# Shaping a minibinder against an OmpR/PhoB-type domain

The starting design is a 71-residue minibinder that lies along a strand of its target, an OmpR/PhoB-type domain-containing protein from Yersiniaceae.

Target sequence: MENRLFGFLLDEGIQLDIANKRIMRYQAETPESAMYLRIVTLSDIQLRLLLLLLTNKPGDVILKNDIMMNMLSEDGKELLSSNQKLWYLMKVLRKKLSSIGMEEGFISNAYGVGYFVNAHNVSPIFI

Starting binder: DKTFTLTVEIIDDDDDDDDDDDDDDDDLSSTTKTYTFTMDENGDFDIDEELWDLFGGGLLRILRRFLRLAQ

A model of the two together, with the target as the first chain:
Amino acid sequence: MENRLFGFLLDEGIQLDIANKRIMRYQAETPESAMYLRIVTLSDIQLRLLLLLLTNKPGDVILKNDIMMNMLSEDGKELLSSNQKLWYLMKVLRKKLSSIGMEEGFISNAYGVGYFVNAHNVSPIFI
Amino acid sequence: DKTFTLTVEIIDDDDDDDDDDDDDDDDLSSTTKTYTFTMDENGDFDIDEELWDLFGGGLLRILRRFLRLAQ
């Protein structure tokens, strides 16, 4: 029997849903009958970058060149052909994470070197 | 019979990759919809068809988690 990776728990109440390319935040409001669900959608490349970061060891820096080499299309072409394209992709991804309520600095930049996920309670969700 | 309100906010970047003014083109847009549903005395939900279609097979998981947070 094979377990399938559904996504990741990113923080209390915040989950990445890989199949639907979205991050979901659950909020209960008062009175308890009011429920709020915030969803931010991800593009294919944004999701792929996030997954690369989340599967790396927390706190370890992933070198920029390693990120770009791991971001290949199905036919082997680089999806990120320059450091500037990586920078912009990371900027958008971080903005989406902030919009859903993730702490600033969840993805951190080691300037001149690469990027890393700060050590948080990130855990995979299997189904 | 208890009535619940679920507000769903969907955030997306309207922006394509074709805008070349990179420093100030990061606005996200959002769309919000509010759904009302009831839970009967047996704990069964009267789910709107649109809400069911929106979440597919994950809806019960979402509702179960939300009710746990609400308690």

The binder's first strand pairs backbone to backbone with target residues S33 to T41. An acidic loop reaches target K95, while two helices cover target Y26, M35 and L37. Below, residues belong to the binder unless marked as the target's.

Every structure and binding effect here is a computed estimate, and none is measured. Each step makes several swaps in the parent, the best design so far, and they carry forward only if the result improves on it.

## The paired strand and its flanks

What does L28->A + F37->M + F55->Y + R61->K do? L28 rests on target K95 and K96, F37 on target M35, and F55 on target L37. The step is predicted to weaken binding. A28 and M37 make no lasting contact, Y55 moves to target R22 and I39, and the binder shifts, losing its hydrogen bonds to target T41. Reduced nonpolar packing may be responsible.

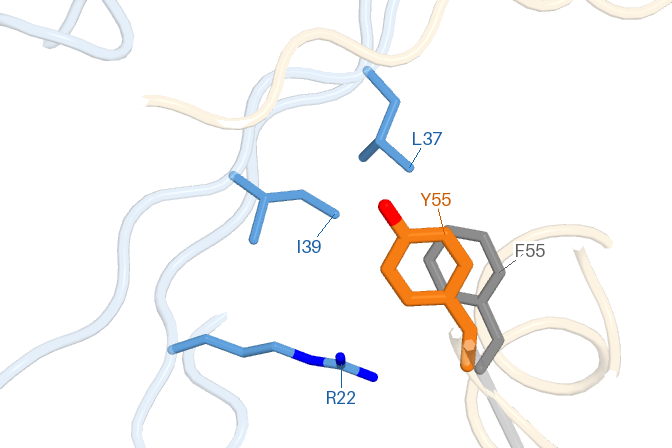
F55->Y beside target R22, L37 and I39, with the old side chain gray, the new one orange and target residues blue. These views use one predicted model apiece and draw its polar contacts as dashes; only those that persist from model to model count as bonds in the text.

How does E9->Y + D26->R + F37->M + R61->H fare? On the first strand, E9 hydrogen-bonds to target Y36 and forms a salt bridge with target R38. Predicted binding is about unchanged, so the parent stays. Y9 lies against both residues and H61 meets target I125, perhaps offsetting the lost salt bridge.

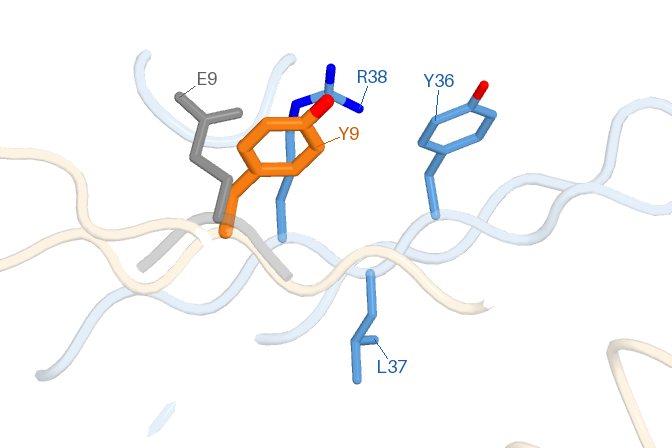
E9->Y beside target Y36, L37 and R38.

What follows from D13->E + D20->E + F55->L + R61->F? D13 engages target Q46 and K96, and F55, in the first helix, covers target L37. This step is expected to enhance affinity and becomes the parent. The longer E13 keeps its partners and reaches target V92, while D12 gains a salt bridge to target K96. L55 retains its packing and adds a backbone hydrogen bond to target R22. Either site could explain the gain, whereas E20 and F61 make no stable contact.

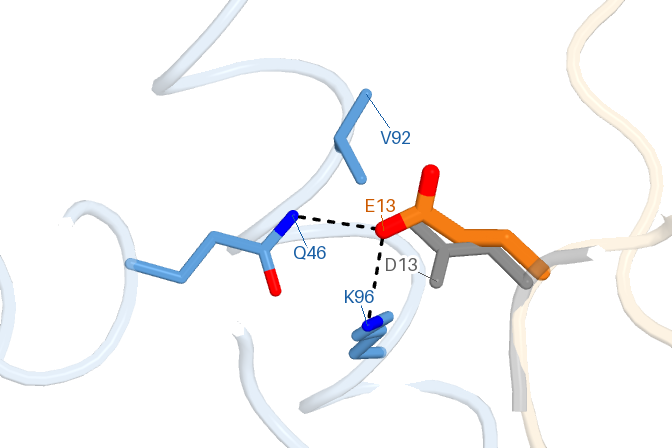
D13->E beside target Q46, V92 and K96.

## The loop and the second helix

What happens with D24->G + D26->L + G58->S + L69->R? In the loop, D26 contacts target Y88 and K95, and the other three residues touch little or nothing. The design is predicted to bind better, and all four swaps carry forward. L26 lies on target V92 and K95. In the second helix, S58 hydrogen-bonds to target D17, and R69 to the backbone of target E29, E32 and A34. Arginine's several hydrogen-bond donors plausibly suit the carbonyls there, though no swap is tested alone.

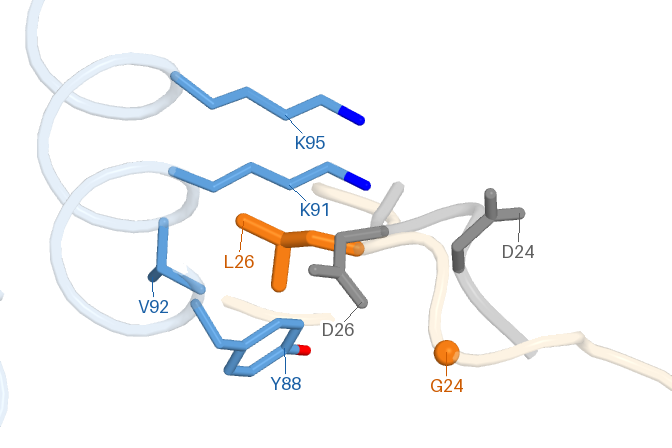
D26->L + D24->G beside target Y88, K91, V92 and K95.

Does T7->V + L28->W matter? T7 leans on target Y36, and L28, in the second strand, on target K95 and K96. The pair scores below the parent. V7 keeps the same contacts, but W28 moves to target S99, and D12 loses its bonds to target T41 and K96. The bulky ring may displace the end of the first strand.

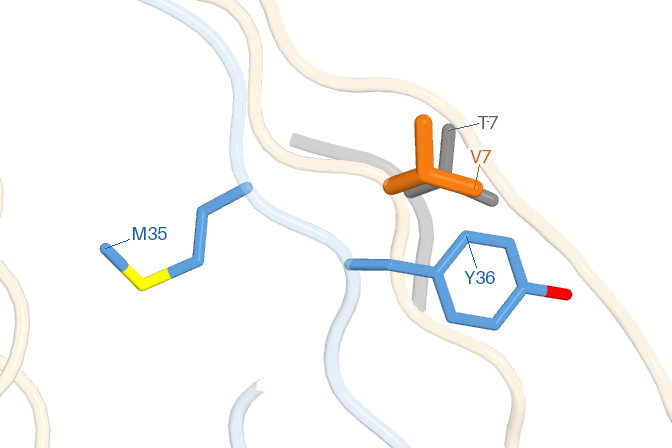
T7->V beside target M35 and Y36.

What about L6->R + T7->I + L54->Y + R69->L? L6 and T7 sit on target M35 and Y36, the L54 backbone bonds to target R22, and R69 holds the target loop around E32. The step is predicted to destabilize the complex greatly. No reliable arrangement emerges, so new contacts cannot be read. Earlier designs tolerate L69, which suggests that other swaps contribute, perhaps the charge placed at position 6.

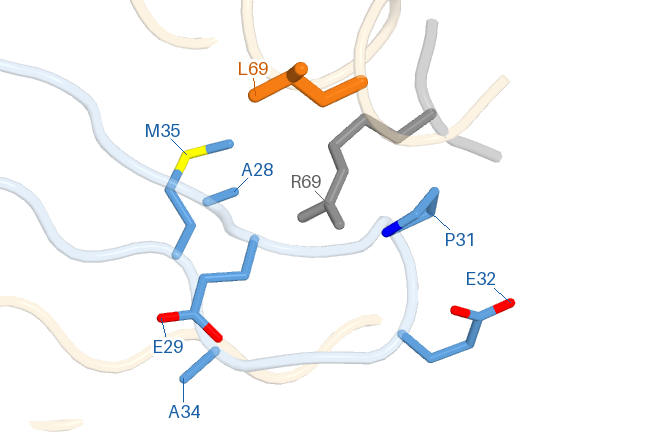
R69->L with target A28, E29, E32 and A34.

## The helices and the target's strands

Where does F4->M + L55->A + S58->E + R65->F lead? L55 covers target L37, S58 bonds to target D17, and R65 lies on target Y26 and M35. These swaps are expected to reduce affinity. A55 falls short of target L37, and E58 loses the hydrogen bond. Missing bulk and an acid placed near another acid are both plausible costs.

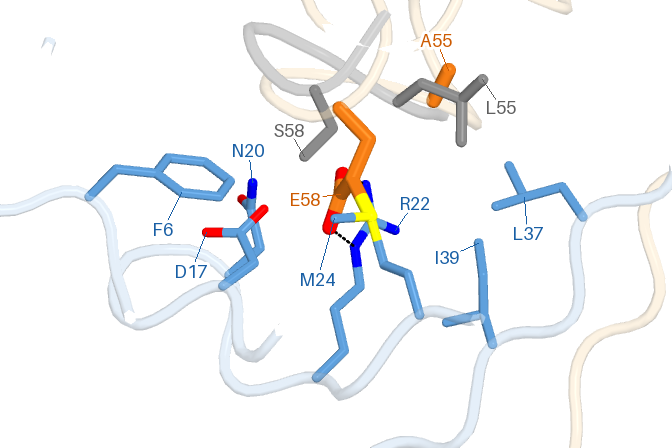
S58->E + L55->A beside target D17, R22, M24 and L37.

How does the complex respond to V8->W + E9->D + E13->D + L26->P? V8 touches target L37, E9 target Y36 and R38, E13 target Q46 and K96, and L26 target V92 and K95. Binding is predicted to weaken sharply. The shorter D9 keeps its salt bridge but loses target Y36, and the second helix sheds contacts. Yet W8 and P26 add packing, so the contacts only partly explain the drop.

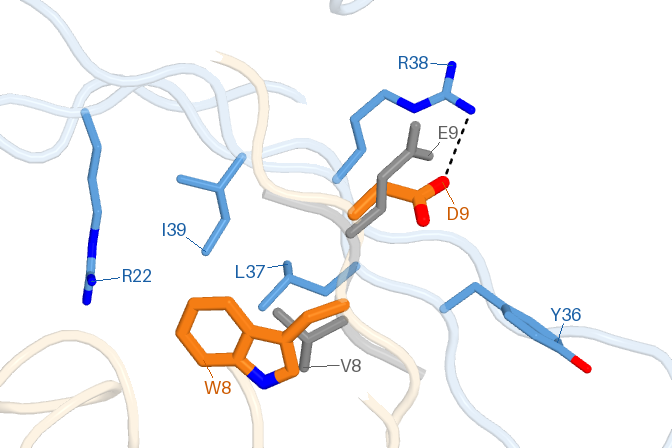
E9->D + V8->W beside target Y36, L37, R38 and I39.

What comes of L55->D + F66->I? L55 rests on target L37, and F66 spans target S33, A34 and M35. The variant is predicted to bind worse. D55 gives up that packing, probably because a carboxylate suits a nonpolar patch poorly. I66 contacts target Y26 and M35, and nearby R69 loses part of its hold.

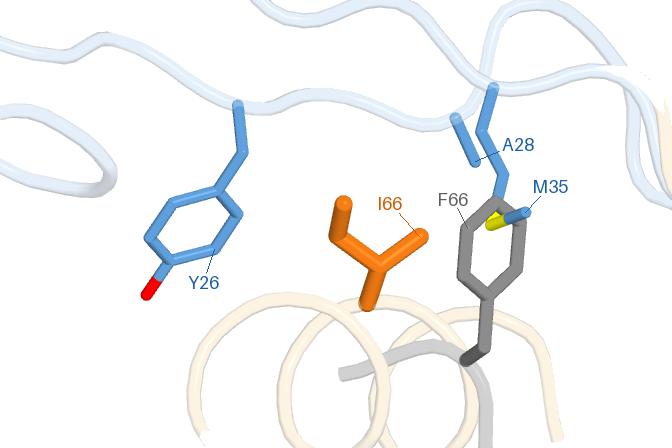
F66->I beside target Y26, A28 and M35, with the old binder laid onto the new pose.

And F4->I + L6->I + T7->S + G56->V? The three strand residues touch target S33, M35 and Y36 respectively, and G56 grazes target R22. This step scores below the parent. Strand pairing survives at S7, but I6 hardly reaches target M35, and L55 loses its bond to target R22. Valine may restrict a turn that glycine allows.

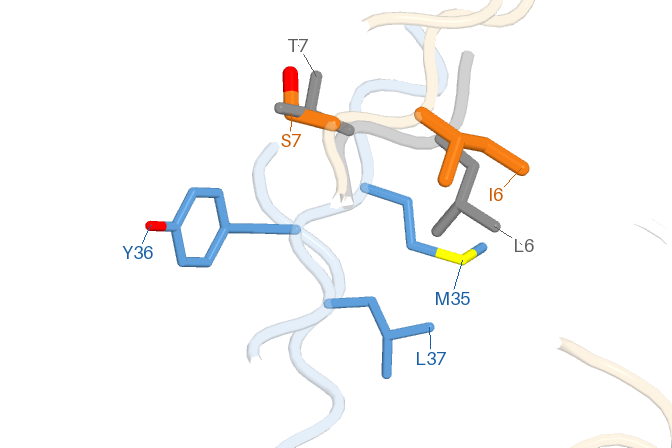
T7->S + L6->I beside target M35, Y36 and L37.

## The loop against the target helix

What is the effect of D12->E + E13->D + L26->V + F66->L? The two acids bond to target T41, Q46 and K96, L26 meets target V92 and K95, and F66 covers target S33 to M35. Expected affinity stays about level, and the parent is kept. Hydrogen bonds from the acids to target T41 and Q46 disappear, and L66 touches only target M35. New packing by E12 on target T41 and V26 on target K91 may compensate.

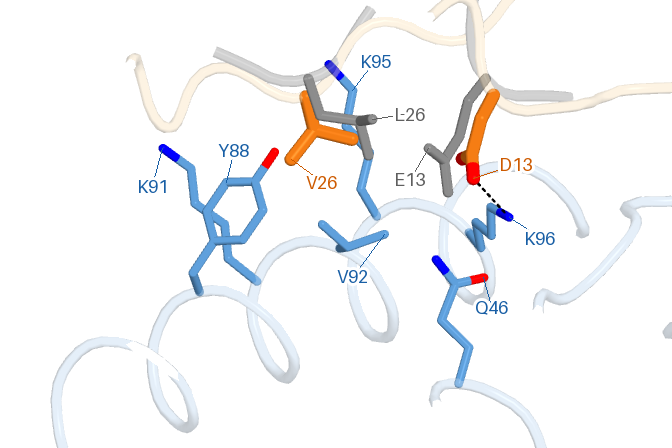
L26->V + E13->D beside target Q46, K91, V92, K95 and K96.

How does L26->V + I62->V compare? L26 sits on target V92 and K95, and I62 on target Y26. The pair is predicted to stabilize the complex and gives the new parent. V26 adds target Y88, V62 keeps target Y26, and F61 joins it there, while V8 reaches target I39. The smaller side chains may let the surfaces settle together, though their separate shares are unknown.

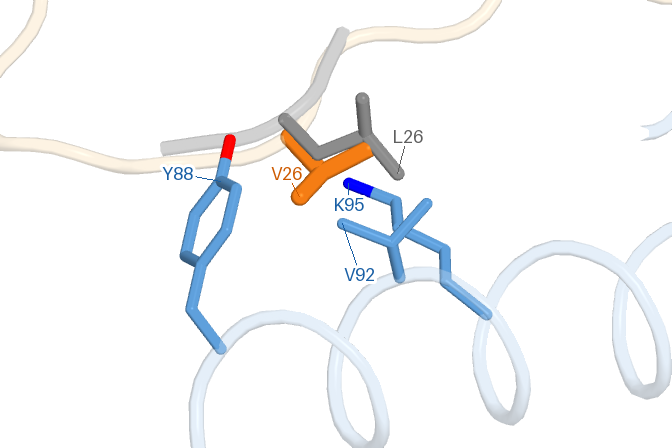
L26->V beside target Y88, V92 and K95.

## Around the target's strands and their connecting loop

What does K2->G + E9->M + G24->I + F66->Y bring? K2 and G24 touch little, E9 engages target Y36 and R38, and F66 covers target S33 to M35. The result scores far below the parent. M9 loses target Y36 and the salt bridge. Y66 gains hydrogen bonds to the target backbone, while R69 loses one to target E29. Since Y9 is tolerated earlier without a salt bridge, the lost contact with target Y36 may matter more than the charge.

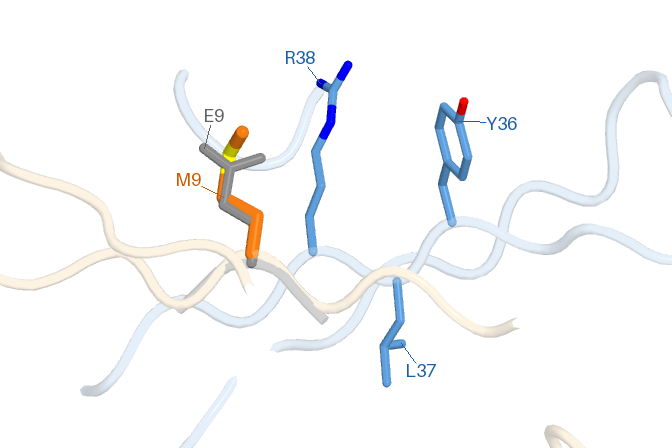
E9->M beside target Y36, L37 and R38.

What changes with L55->T + F66->I? L55 contacts target R22 and L37, and F66 lies along target S33 to M35. Affinity is expected to fall. T55 still touches target L37 but loses the backbone bond, I66 keeps only target M35, and V8 loses its packing. These shorter, branched side chains probably fill the interface less well.

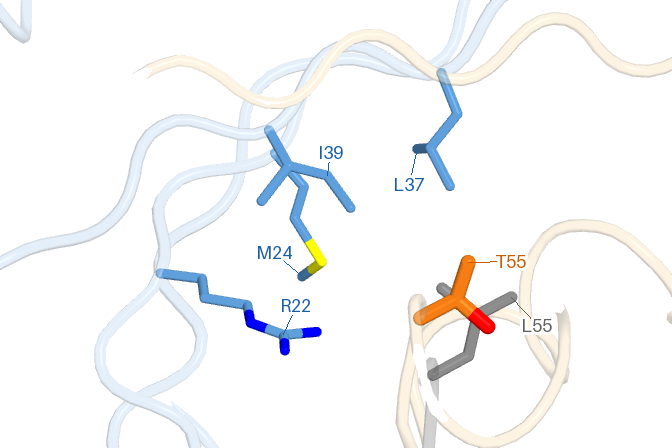
L55->T beside target R22, M24, L37 and I39.

How does L6->M + D25->L + L54->K + R69->I turn out? L6 touches target M35, D25 pairs with target K91, L54 bonds to target R22, and R69 grips the target loop. The design is predicted to bind much worse. M6 adds target L37, but the D25 salt bridge is gone and I69 keeps only target A28. Nonpolar side chains cannot replace those polar bonds, which is a likely cost.

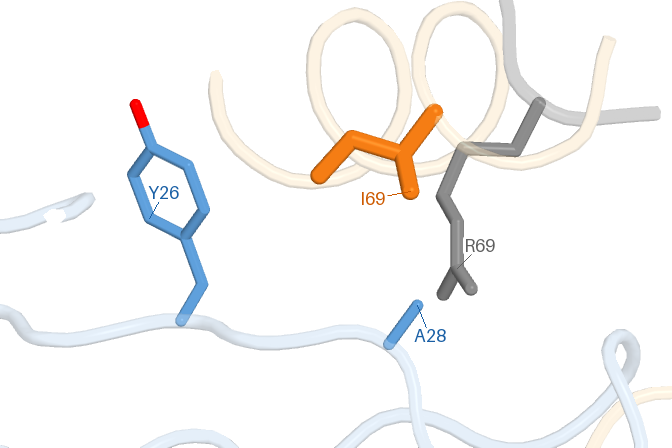
R69->I beside target Y26 and A28, with the old binder laid onto the new pose.

What of S58->Q + F66->W? S58 bonds to target D17, and F66 rests on target S33 to M35. The pair is expected to reduce affinity greatly. Q58 loses that bond. W66 keeps its packing and bonds to the backbone of target E32, but F61 and V62 each lose a partner. The extra bulk may push the second helix out of place.

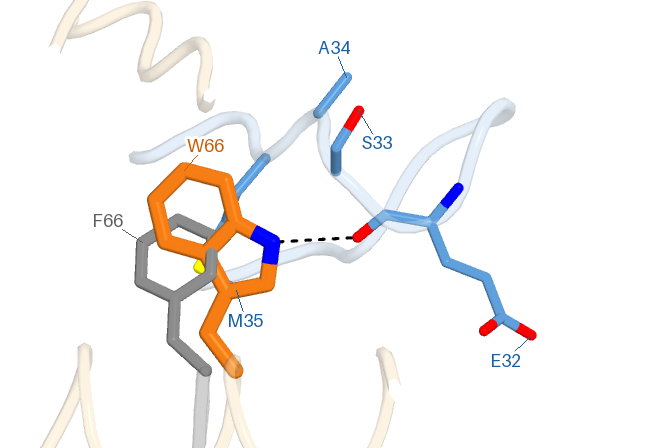
F66->W beside target E32, S33, A34 and M35.

What results from E9->D + V26->I + L54->F + R69->Y? E9 engages target Y36 and R38, V26 the target helix, L54 target R22, and R69 the target loop. This step is predicted to weaken binding greatly. D9 retains its hydrogen bond and salt bridge, whereas Y69 lies on target A28 and E32 without arginine's bonds to the backbone. That loss is a likely contributor, along with the broken pairing of D25 with target K91.

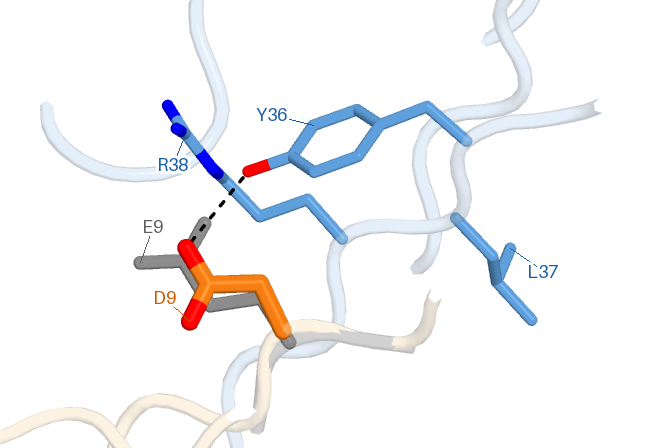
E9->D beside target Y36, L37 and R38.

How does G24->M + L55->W + S58->Q + R65->Y fare? G24 grazes the target helix, L55 contacts target R22 and L37, S58 target D17 and M24, and R65 target Y26 and M35. The variant scores far below the parent. M24 gains target W87 and Y88, but W55 and Q58 lose the bonds to target R22 and D17, and Y65 leaves target M35. Larger side chains may keep the helices from seating.

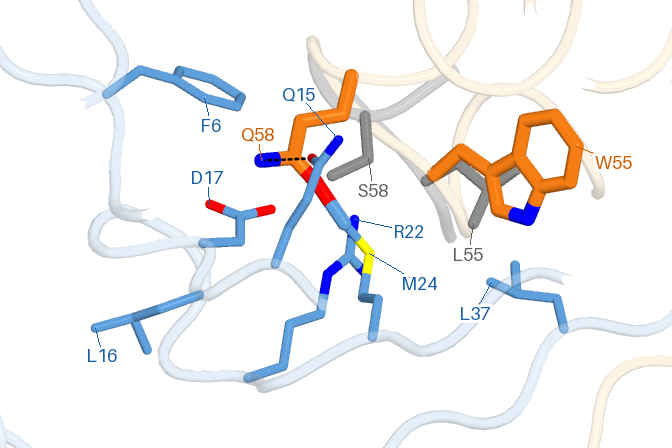
S58->Q + L55->W beside target F6, D17, R22, M24 and L37.

## What this target wants

The best design comes from the L26->V + I62->V step and is predicted to bind far better than the start. It carries D13->E + D20->E + D24->G + D26->V + F55->L + G58->S + R61->F + I62->V + L69->R.

Final binder: DKTFTLTVEIIDEDDDDDDEDDDGDVDLSSTTKTYTFTMDENGDFDIDEELWDLLGGSLLFVLRRFLRRAQ

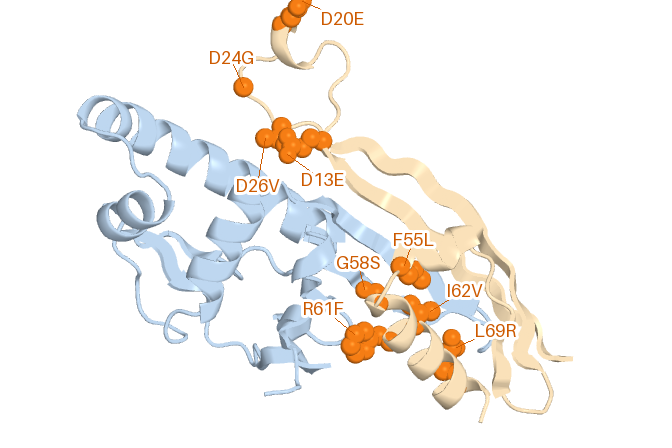
The whole final complex, with the target pale blue, the binder pale orange and side chains that differ from the start as orange spheres.

The predictions favor a binder strand, positions 5 to 11, paired with target S33 to T41, with leucine at 6 and a side chain at 9 that reaches both target Y36 and R38. Near target K91, K95 and K96, they favor acids at 12, 13 and 25, with valine at 26 and leucine at 28.

In the helices, the favored set is leucine at 55 over target L37, a small hydrogen-bonding serine at 58 facing target D17, valine at 62 and phenylalanine at 66 for packing, and arginine at 69 to bond with the target's loop backbone.

The predictions disfavor tiny, polar or oversized residues at 55, long side chains at 58, larger rings at 66, alanine or tryptophan at 28, and removal of R69. Because every step combines swaps, these preferences are inferred from patterns across the steps.